# A nanobody against a nuclear transport factor 2 family protein

The target is a nuclear transport factor 2 family protein from Alphaproteobacteria, possibly a single domain of it.

Target sequence: MVDRITEAVAVAQVATAYTVATRNRDVAGLKQLFHENAVMSGYLGPDLMVGGPEPFYDHLSANEVSPDYQSALLSVEVTGMTACARVAESNLFGMSFVNDFHFVKTKDGWLITSKLFHADPPEGQS

Starting nanobody, numbered sequentially along the chain: QVQLVESGGGSVQAGGSLRLSCAASGSALSDYVAGWFRQAPGKEREGVAALLREYGLTYYADSVKGRFTVSLDNAKNTVYLQMNSLKPEDTALYYCAATPKYPKKRVKKNGFTYWGQGTQVTVSA

The predicted pose of the binder on its target:
Amino acid sequence: MVDRITEAVAVAQVATAYTVATRNRDVAGLKQLFHENAVMSGYLGPDLMVGGPEPFYDHLSANEVSPDYQSALLSVEVTGMTACARVAESNLFGMSFVNDFHFVKTKDGWLITSKLFHADPPEGQS
Amino acid sequence: QVQLVESGGGSVQAGGSLRLSCAASGSALSDYVAGWFRQAPGKEREGVAALLREYGLTYYADSVKGRFTVSLDNAKNTVYLQMNSLKPEDTALYYCAATPKYPKKRVKKNGFTYWGQGTQVTVSA
């Protein structure tokens, strides 16, 4: 059995892979990180979004990602076969995000089962 | 590829301090998650500390939290483990390890890819 340090690193690698795939608009790569039944929830302006990741994949496929896109892994916590991570993103579709991810460890590795996001518009816009 | 060489091990009395160093060559450690593991005789190797990001996010085993500090010096391409308030239970062979932050293939495999040969730490009562 691998220790908690090794599991935390594995979760961090998945969170990093998410930000790299997002920057590169790599939808196929993103699909490999998310469990097939994963959900995404949060507000985009006044609109509550709750459901699967397909709207995110569609938007990423249709829109450029700024060369100024940045991300930061803020935290990782592992409990047995579950984990969470918080990731900040900036300059994504003109907005900034704070994402809370949940993961489960499967026979195929750690997979994202949910993303709960908060979006802020760019400074100076409303 | 990265090659890792540990140094700084030795014998110390309980309550003492040691600083382990892990010099890397072949690649910049800033592209890797770096960490420290230890193995006492007859026990499984266990993670001690990891540096998940260059300057911010660190993880420690509960048994060393508050006593050990992991850090990275990019200019020297070296990761350190500062060990304070050492206890006899800390006696072990300590390994430096590294794995890429973003592996080239799908993220399905756990574990660290590159390992040093280890440095012995012995803490006497």

All structures and binding effects here are computational predictions that only experiments could confirm.

## CDR3 against the target helix

What does Phe112Ser do to the nanobody? It ranks far lower than the starting design, our reference. Phe112 in CDR3 packs against Val9 on a target helix, and the serine variant has no reliable binding pose. A small polar group probably cannot replace the ring's hydrophobic cover.

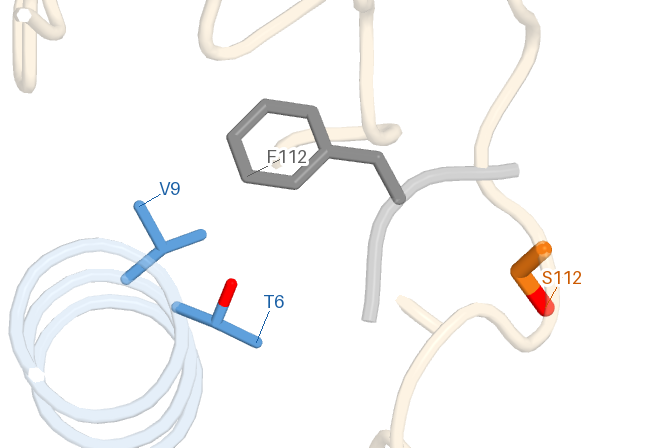
Phe112Ser, overlaid on the reference pose near target Thr6 and Val9, with the old side chain gray, the new one orange and target residues blue. Throughout, dashed lines are the polar contacts of just the one model drawn; only those that persist from model to model count as bonds in the text.

And Phe112Gly, with no side chain at all? This also comes out far behind in the prediction, again without a dependable pose. Since glycine adds no polar group, the shared problem is likely the lost bulk over target Val9.

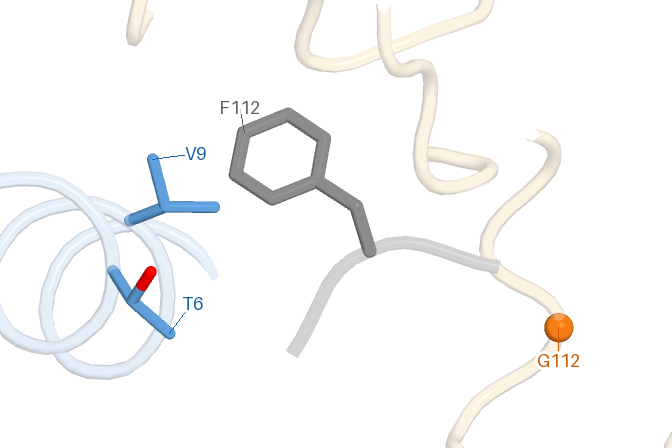
Phe112Gly, overlaid on the reference pose near target Thr6 and Val9.

## CDR2 and CDR3 around the helix and strand

What about Ala50Leu + Arg53Leu + Thr99Lys + Lys101Thr? The combination ranks much lower. In the reference, Arg53 rests on the target strand at Leu73, while Ala50 grazes target Ile5 and Val9, Thr99 grazes Val9 and Gln13, and Lys101 grazes Gln13 and Thr16. Longer side chains at 50 and 99 may crowd the helix, but with the variant's placement uncertain, no single substitution can be blamed.

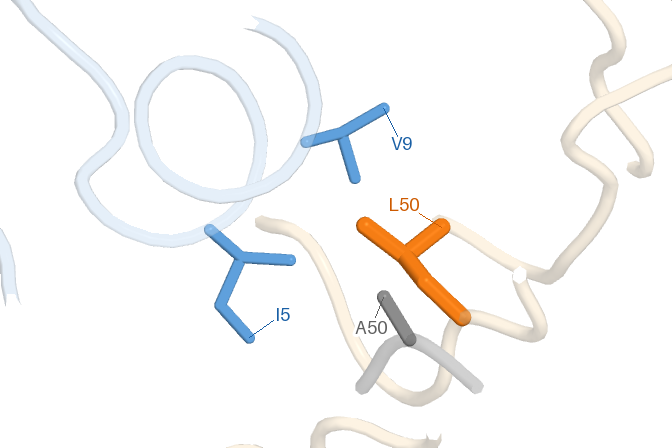
Ala50Leu beside target Ile5 and Val9.

How does Ala50Met + Leu57Met + Tyr59His + Tyr102Pro fare? It is expected to reduce affinity sharply, and no convincing pose emerges. Leu57 had covered target Leu73, Leu74 and Ser75; Tyr59 had packed on Ala8 and Val76 and hydrogen-bonded to the Val76 backbone; Tyr102 had lain against Thr16, Ala17 and Val20. Disturbing these patches while enlarging position 50 may be too much at once.

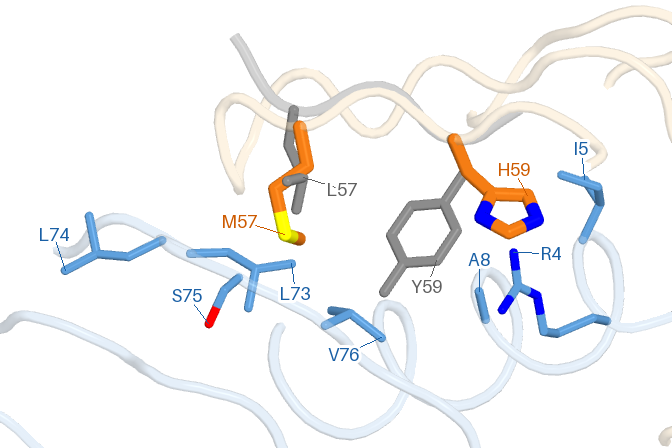
Tyr59His and Leu57Met, overlaid on the reference pose near target Ala8 and Leu73 through Val76.

Where does Tyr59Val + Lys101Gln + Arg106Leu + Asn110Met land? About level with the reference, which stays. Val59 gives up the tyrosine's contacts for target Ile5, and Gln101 only brushes Thr16. Leu106 adds target Leu33 to the existing Gln32 contact, while Met110 trades a hydrogen bond to Glu7 for packing on Ala10 and Gln13. Binder Leu52 also reaches target Ala12. New packing may offset the lost hydrogen bonds.

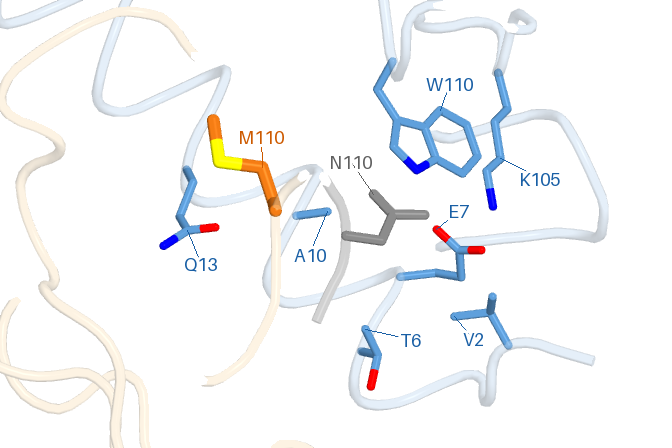
Asn110Met among target residues including Glu7, Ala10 and Gln13.

What happens with Leu57Tyr alone? It ranks lower. Leucine lies along the target strand from Leu73 to Ser75, whereas the tyrosine variant cannot be placed with confidence. This spot may suit a compact aliphatic side chain better than a long, rigid ring.

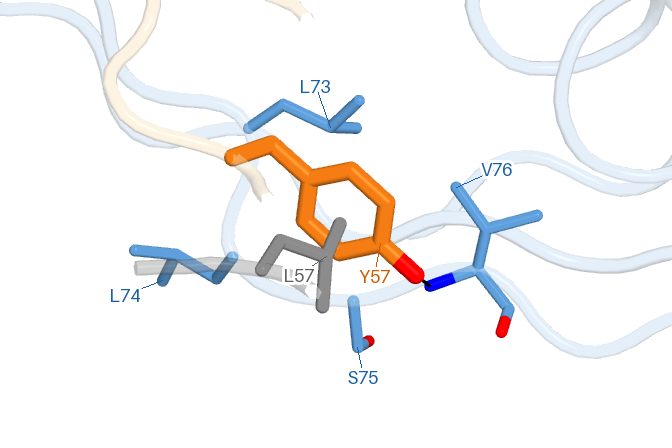
Leu57Tyr beside the target strand from Leu73 to Val76.

## CDR3 along the helix face

How about Val107Leu + Lys108Arg + Asn110Tyr + Phe112Leu? The prediction is essentially unchanged, so none is kept. Leu107 loses valine's hold on target Gln13 and Val14, Arg108 only skims target Asp108 and Gly109, and Tyr110 exchanges the Glu7 bond for packing on Ala10. Elsewhere, binder Thr99 now packs on and hydrogen-bonds to target Gln13, and Leu52 meets Ala12. Leu112 still covers Val9, suggesting that hydrophobic bulk matters more there than aromaticity.

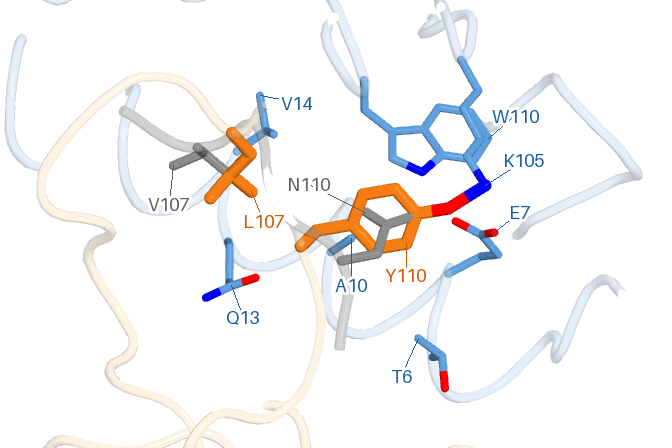
Asn110Tyr and Val107Leu near target Glu7, Ala10, Gln13 and Val14.

What comes of Thr99Ile? It falls behind in the prediction, with no trustworthy pose. Threonine only lightly touches target Val9 and Gln13, but its hydroxyl can hydrogen-bond. Isoleucine, like the earlier lysine, is larger and lacks that hydroxyl, so either size or polarity could be responsible.

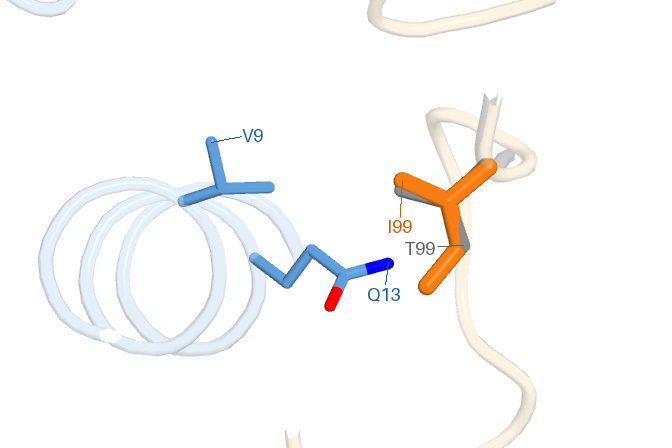
Thr99Ile beside target Val9 and Gln13.

What does Lys101Gln do by itself? The ranking holds about steady, and lysine stays. Lysine grazes target Gln13 and Thr16, and glutamine just Thr16, so the positive charge appears to contribute little.

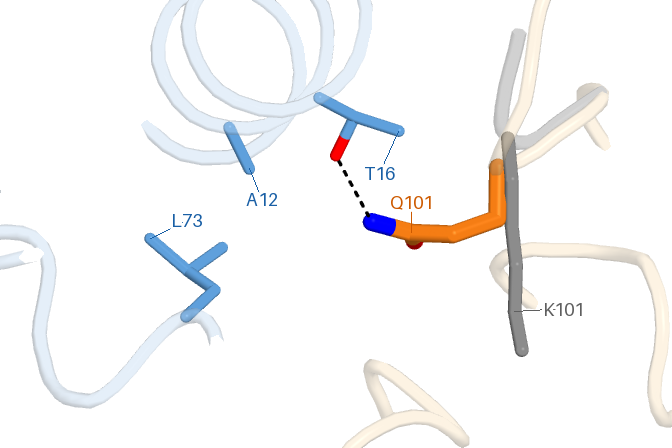
Lys101Gln with target Ala12, Thr16 and Leu73.

And Lys101Pro at the same position? It ranks higher and becomes the reference. Proline makes only glancing contact with target Ala12, Gln13 and Thr16, but binder Arg106 gains a hydrogen bond to the target's Gln32 backbone and packs on target Asp108. Following Pro100, another proline may stiffen CDR3 in a useful shape, an inference the contacts alone cannot establish.

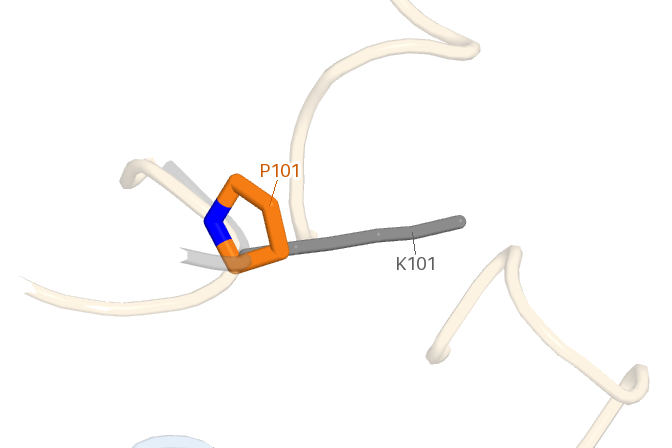
Lys101Pro, with no target residue near enough to be drawn.

## The surface around target Ala8, Val9 and Ala12

What is the effect of Tyr59Trp? It is expected to enhance affinity, and it joins Pro101 in the reference. Tryptophan keeps tyrosine's packing on target Ala8 and Val76 and extends to Val9 and Ala12. The small alanines plausibly leave room for a broad ring to bridge helix and strand. That seems to outweigh Leu57 slipping off target Leu74 and Ser75, and Arg106 losing its bond to the Gln32 backbone.

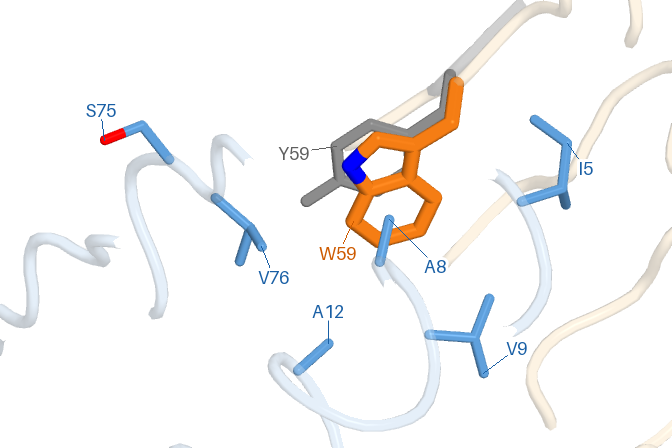
Tyr59Trp among target residues including Ala8, Val9, Ala12 and Val76.

Turning to CDR1, what does the binder's Val33Leu bring? No real change in rank, so it is set aside. Leucine retains target Val9 and reaches Gln13, but Trp59 loses touch with Val9, perhaps making this an even exchange.

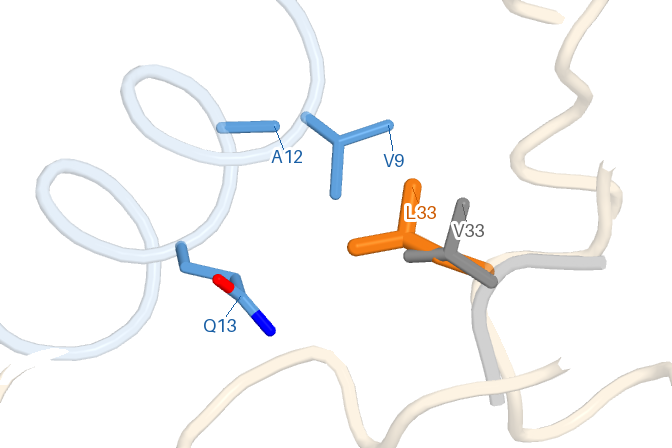
Val33Leu near target Val9, Ala12 and Gln13.

How does Val33Ile + Lys108Arg + Lys109Phe + Asn110Gly compare? It comes out ahead in the prediction, and the whole set is carried forward. Lys109 had no stable target contact, whereas Phe109 spreads over target Ala10, Gln13, Val14 and Ala17. Asn110 had only loose contacts in this reference, and Gly110 hydrogen-bonds to Gln13 through its backbone. Ile33 stays on Val9, while Arg108 leaves target Asp108 and just brushes Gln13.

Nearby, binder Phe37 meets target Thr6 and Leu57 regains Ser75, though Trp59 loses Val9. A ring covering a largely hydrophobic stretch of helix, aided by a flexible glycine, is an appealing explanation, but this trial cannot apportion the credit.

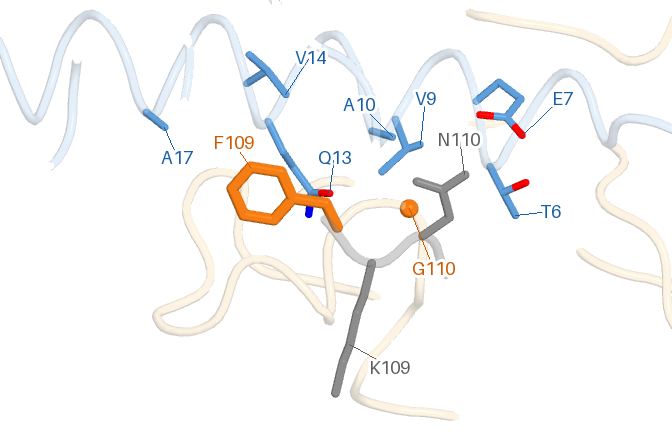
Asn110Gly and Lys109Phe along the target helix, including Ala10, Gln13, Val14 and Ala17.

## CDR2 at the target strand

What follows from Leu52Asn? The design ranks lower. By now Leu52 only grazes target Leu73, yet asparagine makes no lasting contact, and Trp59 loses the hydrogen bond it makes to the Val76 backbone in the reference. Leucine may therefore help by holding CDR2 in position.

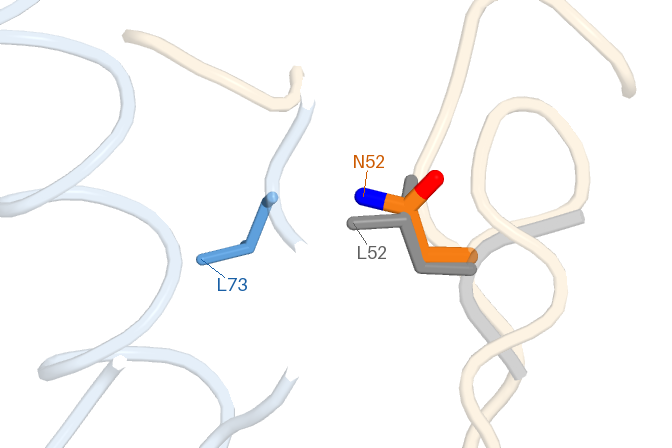
Leu52Asn beside target Leu73.

What about Trp59Leu? It is expected to reduce affinity. Tryptophan packs on target Ala8, Ala12 and Val76 and bonds to the Val76 backbone, while leucine merely skims Ile5, Ala8 and Val76. Hydrophobicity alone seems insufficient without the ring's reach and hydrogen-bond donor, although the earlier valine was tolerated amid other substitutions.

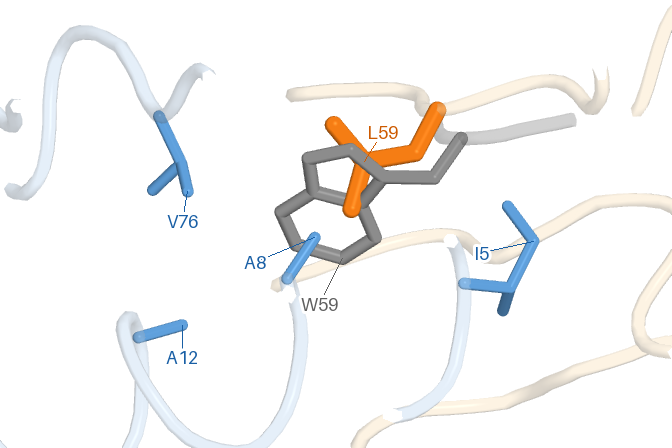
Trp59Leu with target Ile5, Ala8, Ala12 and Val76.

## What this target wants

The best design carries Val33Ile + Tyr59Trp + Lys101Pro + Lys108Arg + Lys109Phe + Asn110Gly. It ranks far above the start, with a confidently predicted interface.

Final sequence: QVQLVESGGGSVQAGGSLRLSCAASGSALSDYIAGWFRQAPGKEREGVAALLREYGLTWYADSVKGRFTVSLDNAKNTVYLQMNSLKPEDTALYYCAATPPYPKKRVRFGGFTYWGQGTQVTVSA

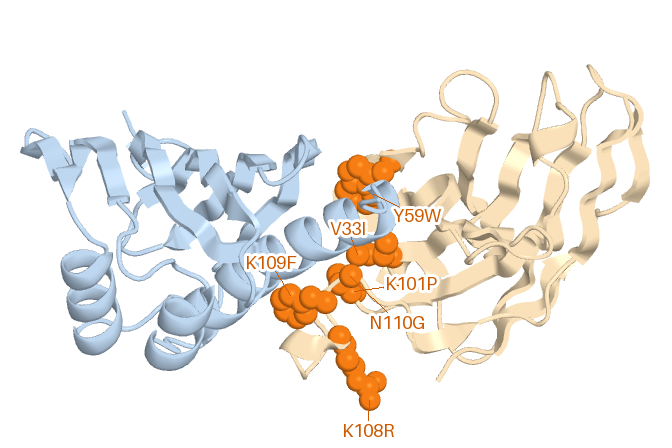
The final complex, with the target pale blue, the binder pale orange and the side chains that differ from the start as orange spheres.

The predictions favor broad hydrophobic cover of the target helix. Binder Ile33 and a bulky nonpolar residue at 112 cover Val9, Phe109 spans Ala10 to Ala17, and Tyr102 reaches Ala17 and Val20. Tryptophan at 59 links the helix to the strand at Val76, while Tyr55 and Leu57 continue along that strand around Leu73.

Polar contacts complete the modelled fit. The binder backbone at Pro100 and Gly110 hydrogen-bonds to target Gln13, Arg106 bonds to Gln32, and framework Asp62 forms a salt bridge with Arg4. Proline is favored at 101, possibly for the shape it gives the loop.

The predictions disfavor serine or glycine at 112, tyrosine at 57, isoleucine at 99, asparagine at 52, and leucine in place of Trp59. Enlarging Ala50 also warrants caution, though it was tried only in combinations.